Redesigning an antibody Fv against a Burkholderia Lrp/AsnC family regulator

The binder covers a largely helical face of the target, an Lrp/AsnC family transcriptional regulator from Burkholderia, and reaches onto nearby loops. Charged and hydrophobic side chains lie close together on this surface. All structures and binding effects here are model predictions, not experimental findings.

The target sequence: MKRLRDERYIQQDVAVVDPNKVGLPLTMLVLVQVERERVDLLDEFKRFLKSLPEVMQCYVVTGRADFVLMIAMRDIDHYEEFSTRVFRQHHNIRHFETMVVMSRVKVGLSLPIGCD

The starting Fv: VH: EVKLHQSGAELVNPGASVKISCKAPGYTNPNNDIEWVKQRPGHGLEWIGEIDIDNGDTNYNEKFKDKATFTADTSSNTAYMQLSSLTSDDSAVYYCAKNPLEYWGQGTTVTVSS VL: DIELTQSPSSMYASLGERVTITCKASQDLSLSNNWFQQKPGKSPKTLIYHVSWLADGVPSRFSGSGSGQDYSLIISSLEFEDMGIYYCLQWHSTPFTFGGGTKLELK

Computed backbone of the complex, before any changes:
Amino acid sequence: MKRLRDERYIQQDVAVVDPNKVGLPLTMLVLVQVERERVDLLDEFKRFLKSLPEVMQCYVVTGRADFVLMIAMRDIDHYEEFSTRVFRQHHNIRHFETMVVMSRVKVGLSLPIGCD
Amino acid sequence: EVKLHQSGAELVNPGASVKISCKAPGYTNPNNDIEWVKQRPGHGLEWIGEIDIDNGDTNYNEKFKDKATFTADTSSNTAYMQLSSLTSDDSAVYYCAKNPLEYWGQGTTVTVSS
Amino acid sequence: DIELTQSPSSMYASLGERVTITCKASQDLSLSNNWFQQKPGKSPKTLIYHVSWLADGVPSRFSGSGSGQDYSLIISSLEFEDMGIYYCLQWHSTPFTFGGGTKLELK
Repeated sequence: MKRLRDERYIQQDVAVVDPNKVGLPLTMLVLVQVERERVDLLDEFKRFLKSLPEVMQCYVVTGRADFVLMIAMRDIDHYEEFSTRVFRQHHNIRHFETMVVMSRVKVGLSLPIGCD
Repeated sequence: EVKLHQSGAELVNPGASVKISCKAPGYTNPNNDIEWVKQRPGHGLEWIGEIDIDNGDTNYNEKFKDKATFTADTSSNTAYMQLSSLTSDDSAVYYCAKNPLEYWGQGTTVTVSS
Repeated sequence: DIELTQSPSSMYASLGERVTITCKASQDLSLSNNWFQQKPGKSPKTLIYHVSWLADGVPSRFSGSGSGQDYSLIISSLEFEDMGIYYCLQWHSTPFTFGGGTKLELK
């Protein structure tokens, strides 16, 4: 294990936490479309999204959206405050859609190493 | 609360090197970037660069690319900055910061003796 | 590099006064602007993140506003503990840069 970390095969060791027991029972997916695709605006938006503790994961994607976010919320009031602060007031967002996770069917960081 | 802890003050000779540490043990946000900032009286604040503790990616201010070297220890959540070939111009307080530039360490004073 | 010009460089104000400090950028920052306070011998203390977001533990008399190239820090009613040096900064593009500071002293 130490050699794998020293060679950066293992990026980090994390604990899997029960979201209900830590007061963050709501998981949401957010699809974001930006207005302008200039490199400087996109790099800044990445830095901004990385700064937000509510954002568990953030991906640049192909398809109808530009970013996909996985966020954790205490309740719907938290989401309303968050969406206003992060999305509605942001000058380069054309559109965003939020989907509430109803159940966590399979969640993990496991890679299928050695599967063909 | 985010608390960045830096290593202690350094008194060093010209031409030597010094290595400053910055540890963030209470930080749970997946943002792994650490910023480094230099502050001198009369010269204001200068951003030295940043390192991603998780994957080791660096971005240096061009002014400091030959002066500063960033490394990280992911397991201890600690970033390091080495300053080489020290001169009196390198005497300053050095800060680490995160998120970006929202949470600040307590500062590390480096004094280069004449 | 993005230059940030703070105004004023220093000022005197009375307790209870409304204080405004401005920061003019050489280009549009896309709202990537923070404000911090520094007291002698102390580390920076963030007051405002992302133009207008009040940092945890910062009194509500502090506020921020701005867009494009023009940003402001406002203290609605100055208190004795607000003396110190105030800085704006930008994280829109690297290298991140800082204003020259505004020294605020009690009249």

Binder residues are marked HC (heavy chain) or LC (light chain) and numbered sequentially along each chain; unmarked residues belong to the target. At the outset, the HC meets Arg8, Gln11, Gln12 and Lys50, while the LC lies against Glu44, Arg47, Phe48 and Arg85. Both reach Ser51. Each variant is made from, and compared with, the best design so far.

Does HC D54P/LC W91Y cost us anything in binding? Yes, the predicted loss is large. HC Asp54 hydrogen-bonds to Arg8 and Gln12, and LC Trp91 rests against Arg47 and Phe48. The variant cannot be placed reliably on the target, so its contacts are unknown. Proline may distort its loop, or tyrosine may fit poorly; the pair cannot tell us which.

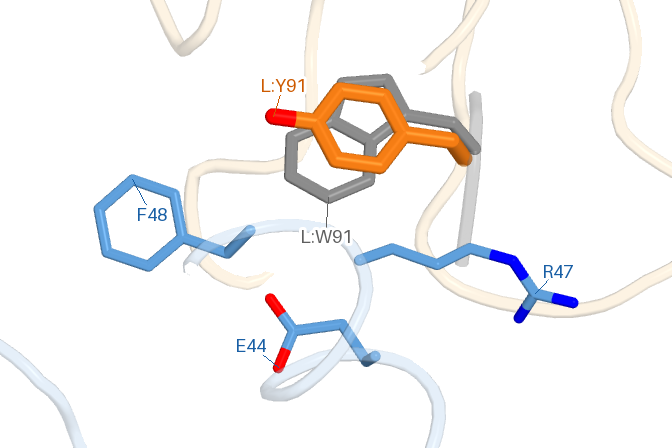
LC W91Y with target Glu44, Arg47 and Phe48, showing the old side chain in gray, the new in orange and target residues in blue. Dashes in these pictures mark polar contacts in a single prediction; the discussion ignores those that don't recur across predictions.

Say we engineered HC P100A/LC H92F into the binder. Gain, loss, or no real change? No real change is predicted. LC Phe92 gives up the histidine's hydrogen bond to Glu44 but packs against Asp40, Leu41 and Glu44, plausibly an even trade. HC Pro100 only grazes Arg47 and Ser51, so alanine has little to lose. We keep the starting design.

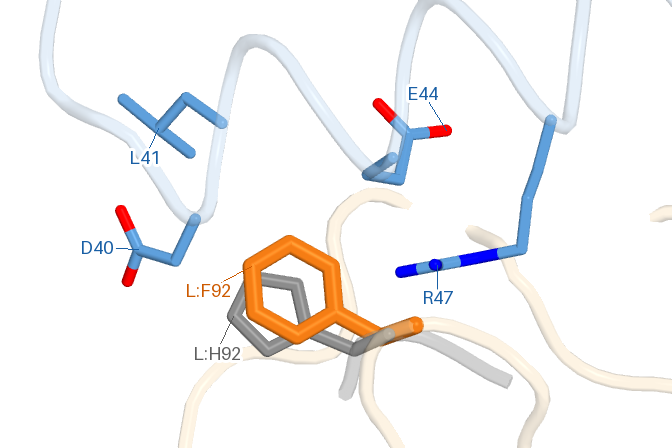
LC H92F with target Asp40, Leu41, Glu44 and Arg47.

Would the HC D54T/LC Y49R/LC W91F/LC T94L variant bind less well than the best design so far? No, it is predicted to bind better. LC Arg49 exchanges the tyrosine's hydrogen bond to Ser51 for packing on Pro53 and a salt bridge with Glu54. LC Leu94 reaches Arg47, which threonine did not steadily touch, and LC Phe91 lies against Ser51 instead of Arg47 and Phe48. HC Thr54 still meets Gln11 but drops the aspartate's hydrogen bonds. The whole binder shifts, and no single mutation can take the credit. All four are carried forward.

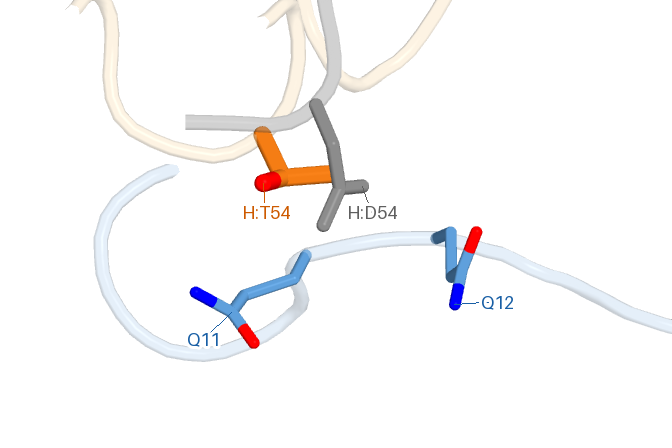
HC D54T with target Gln11 and Gln12.

Does HC P30F/LC S52F cost us any binding? No, the model predicts a gain. HC Phe30 packs against Met56, as proline did. LC Phe52 replaces a hydrogen bond to Arg85 with packing, and LC Leu31 picks up Gln89. An aromatic ring can lie against arginine's flat guanidinium group, which may help offset the hydrogen bonds lost here and elsewhere in the LC. Both mutations are kept.

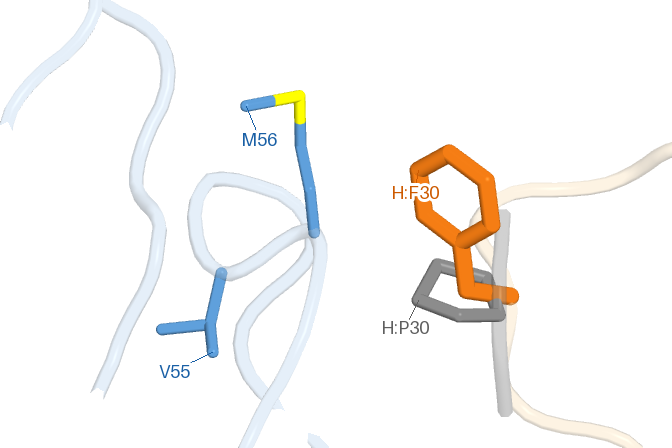
HC P30F with target Val55 and Met56.

Suppose we introduce HC F30I/LC D28G. Gain, loss, or no real change? The prediction shows no real change. HC Ile30 loses touch with Met56, and LC Gly28 cannot make the aspartate's hydrogen bond to His91. Neither contact appears essential, although a restored hydrogen bond from LC His92 to Glu44 may compensate. The pair is set aside.

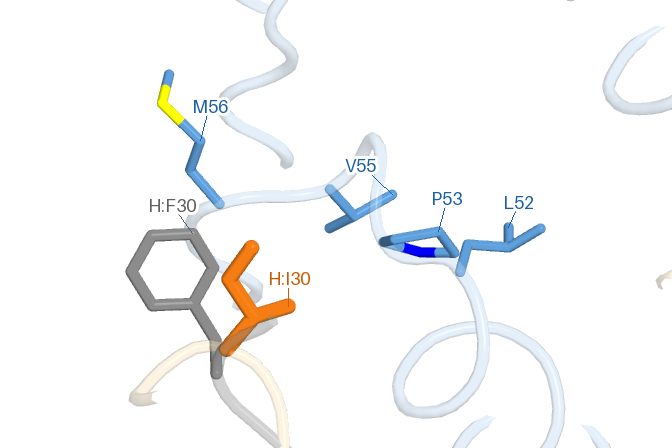
HC F30I with target Leu52, Pro53, Val55 and Met56.

Would the LC F52K variant bind less well? Yes, it is expected to bind far less well. LC Phe52 lies against Arg85, and with lysine there the model finds no dependable binding arrangement. This mutation comes alone, so the effect belongs to this position. Removing the ring and putting a positive charge beside the target's arginine is a likely explanation.

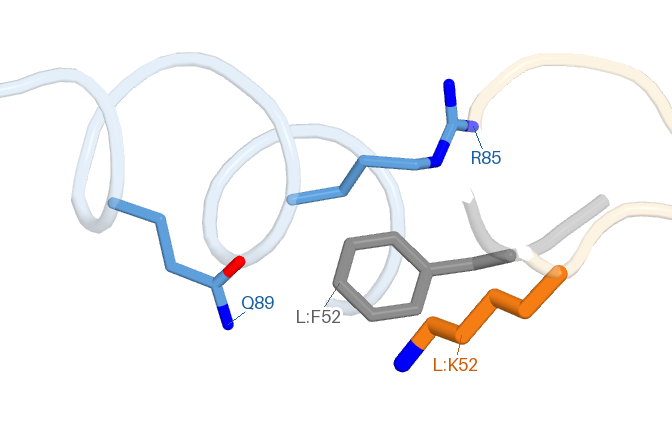
LC F52K with target Arg85 and Gln89.

Is there a cost to HC N99D/LC F52V? Yes, predicted binding falls sharply. LC Val52 still touches Arg85, but offers less surface than a ring, and LC Leu31 loses Phe48. HC Asn99 only brushes Lys50, Ser51 and Pro53, and aspartate makes no lasting contact. The smaller side chain or an unpaired charge near the interface could be responsible. Both mutations are dropped.

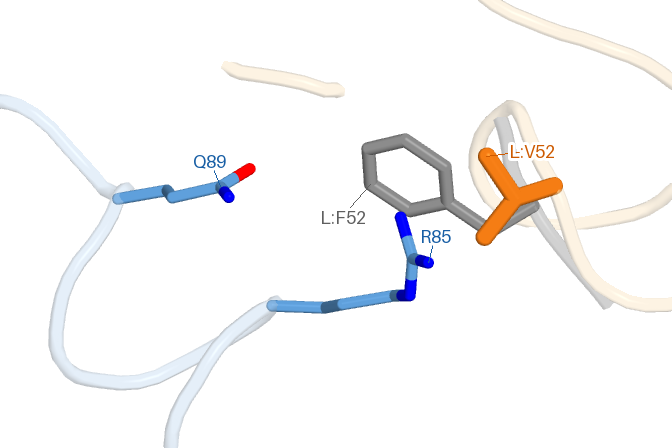
LC F52V with target Arg85 and Gln89.

Say we built LC H50N/LC F91Y. Gain, loss, or no real change? A large loss is predicted. LC His50 packs against Phe48, Ser51 and Leu52 and hydrogen-bonds to Ser51, while LC Phe91 lightly touches Arg47 and Ser51. The variant yields no trustworthy complex. Asparagine may be too small to replace the histidine. Tyrosine at LC 91 has also appeared in an earlier steep loss, so its hydroxyl is suspect, though it has not been tested alone.

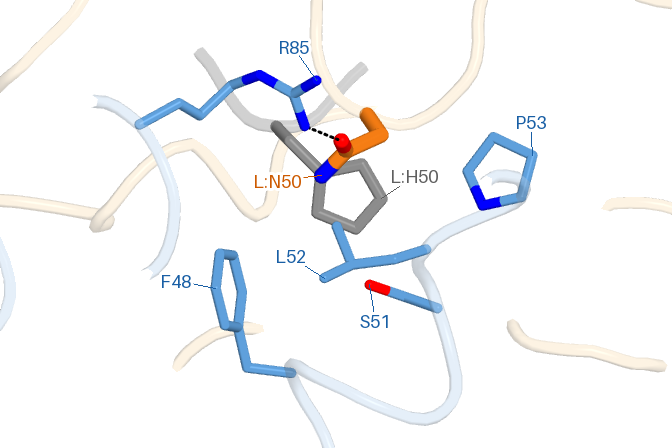
LC H50N with target Phe48, Ser51, Leu52, Pro53 and Arg85.

Would the HC N29S variant bind less well than the best design so far? No, about as well, the model says. HC Asn29 met Ser51 and Pro53 in the starting design but lost them when the binder shifted. Serine does not engage the target either, which probably explains the indifference. Asparagine stays.

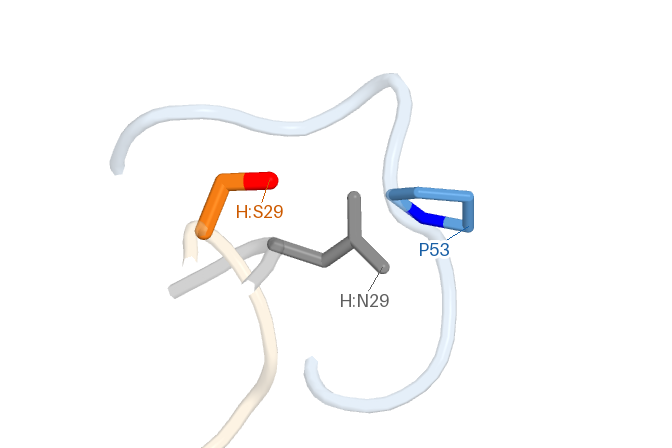
HC N29S with target Pro53.

Does HC N55Y/LC F96E cost us binding? Yes, binding is predicted to weaken. HC Tyr55 packs against Gln11, which asparagine only skimmed. However, LC Glu96 gives up the phenylalanine's contact with Arg47 without forming a salt bridge, and LC His50 loses Phe48. An unpaired carboxylate could be costly, though the tyrosine cannot be cleared. Neither is kept.

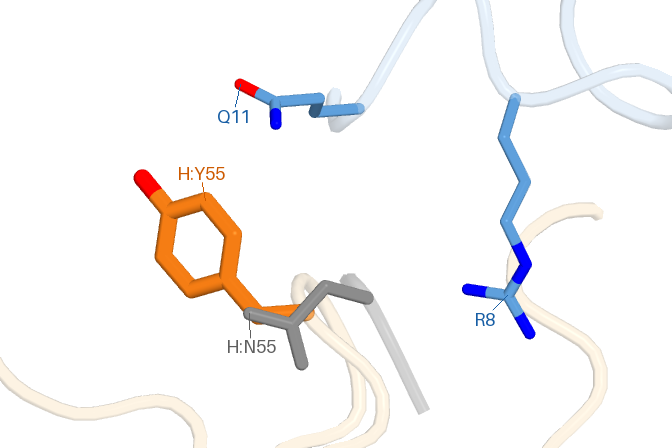
HC N55Y with target Arg8 and Gln11.

Say we made HC N31T/LC S30G. Gain, loss, or no real change? Computed binding shows no real change. HC Thr31 retains only a faint contact with Lys50, and LC Gly30 loses the serine's contact with His90. Neighbouring LC Leu31 leaves Gln89 and gains Arg85 and Val86, perhaps balancing these and other losses. The best design so far stands.

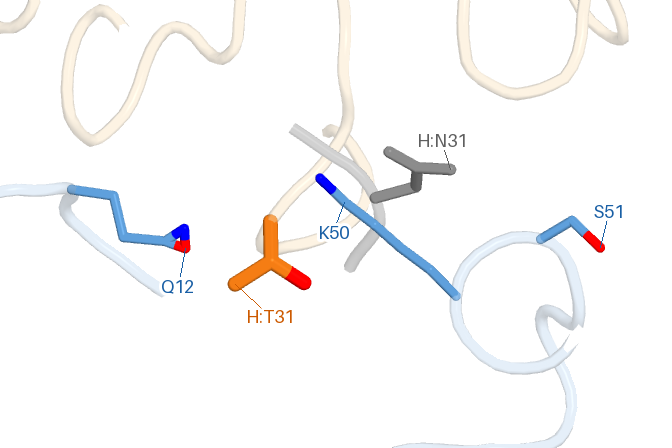
HC N31T with target Gln12, Lys50 and Ser51.

Would the LC F96Q variant bind less well? No, it is predicted to bind about as well. Glutamine hydrogen-bonds to Arg47 where phenylalanine packed, and LC His92 regains its hydrogen bond to Glu44. The ring is therefore replaceable. That suggests the glutamate variant suffered from its charge or its accompanying mutation, more than from losing the ring. We retain phenylalanine.

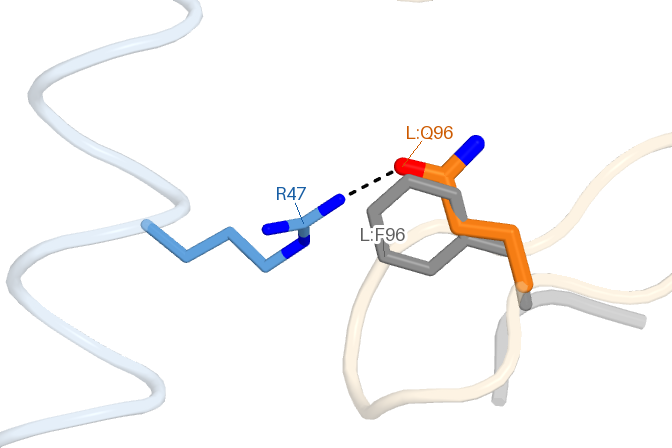
LC F96Q with target Arg47.

Does LC H92T cost us anything? No, it gains binding in the model. Threonine keeps the packing against Glu44, although the backbone hydrogen bond from this position to Arg47 disappears. LC Ser93 now also meets Glu44, and LC Leu31 reaches His90. Since bulky phenylalanine brought no gain here in its paired variant, a compact side chain may let the neighbouring residues settle closer. This mutation is carried forward.

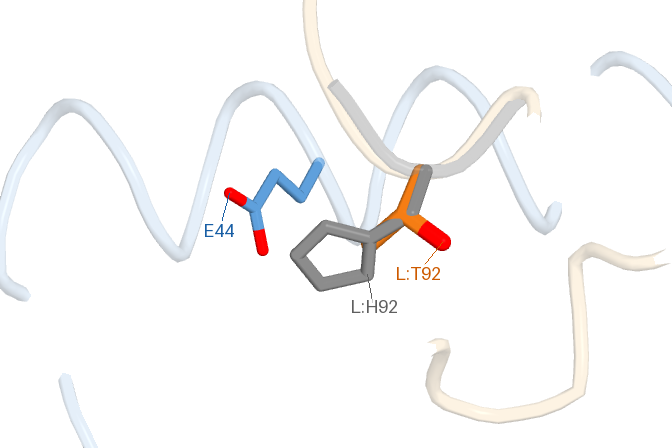
LC H92T with target Glu44.

Suppose we add HC N55S/LC S93K. Gain, loss, or no real change? No real change is expected. LC Lys93 keeps the serine's packing on Glu44 and adds a salt bridge. Meanwhile, the backbone hydrogen bonds from HC 55 and HC Ala72 to Arg8 are lost. The effects may cancel, or the salt bridge may add little because water competes for the charges. The pair is not adopted.

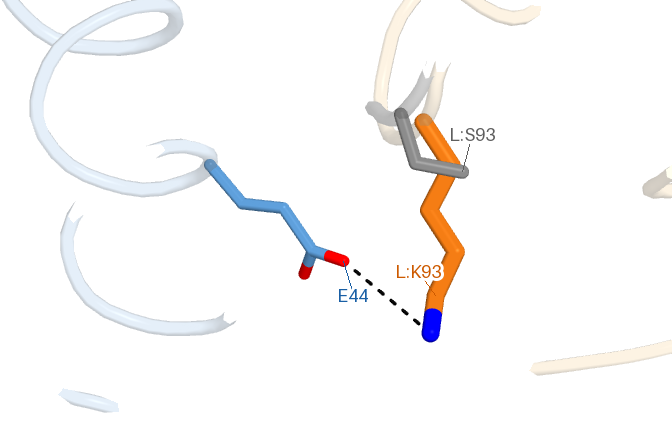
LC S93K with target Glu44.

Would the HC D33S variant bind less well? No, modelled binding is about the same. HC Asp33 forms a salt bridge with Lys50, whereas serine makes no persistent contact, and HC Ala72 also loses its hydrogen bond to Arg8. The contacts alone do not explain this tolerance, but the salt bridge appears dispensable. Aspartate stays.

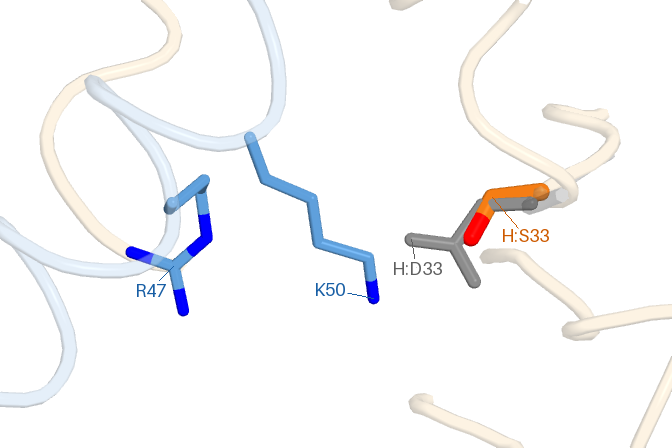
HC D33S with target Arg47 and Lys50.

The best design overall carries HC P30F/HC D54T/LC Y49R/LC S52F/LC W91F/LC H92T/LC T94L. It is predicted to bind far better than the starting Fv, with moderate confidence in the modelled interface.

Its sequence: VH: EVKLHQSGAELVNPGASVKISCKAPGYTNFNNDIEWVKQRPGHGLEWIGEIDITNGDTNYNEKFKDKATFTADTSSNTAYMQLSSLTSDDSAVYYCAKNPLEYWGQGTTVTVSS VL: DIELTQSPSSMYASLGERVTITCKASQDLSLSNNWFQQKPGKSPKTLIRHVFWLADGVPSRFSGSGSGQDYSLIISSLEFEDMGIYYCLQFTSLPFTFGGGTKLELK

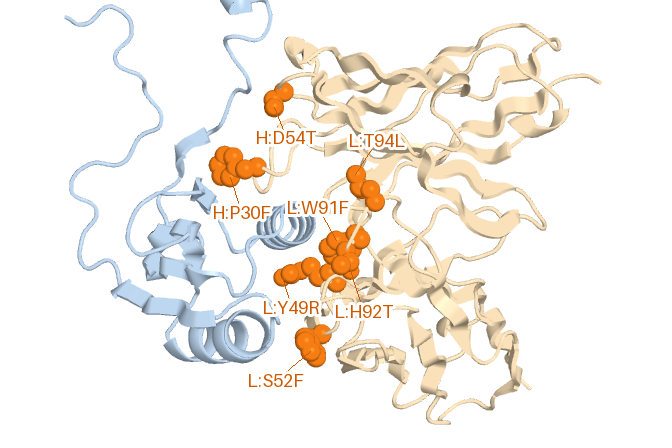
The whole final complex, with the target in pale blue, the binder in pale orange and side chains that differ from the start as orange spheres.

For this target, the predictions favor an interface carried mainly by the LC. The clearest single-mutation evidence supports an aromatic ring at LC 52 against Arg85 and a compact threonine at LC 92 against Glu44. Around Phe48, Ser51 and Leu52, the model places LC His50, which can both pack and hydrogen-bond, while LC Leu31 and LC Trp53 cover neighbouring hydrophobic surface. Arginine at LC 49 facing Glu54, phenylalanine at LC 91 on Ser51, leucine at LC 94 on Arg47 and threonine at HC 54 on Gln11 are favored as a group. Beside Arg47, LC 96 accepts either phenylalanine or a neutral hydrogen-bonding glutamine. HC 29, 30, 31 and 33 look more forgiving.

The predictions argue most directly against lysine at LC 52. They also caution against tyrosine at LC 91, asparagine at LC 50, valine at LC 52, glutamate at LC 96, proline at HC 54, tyrosine at HC 55 and aspartate at HC 99, though each was seen only in a pair. Salt bridges alone are a poor guide here: the predictions favor side chains that fit closely against the target's helical face, including its charged residues.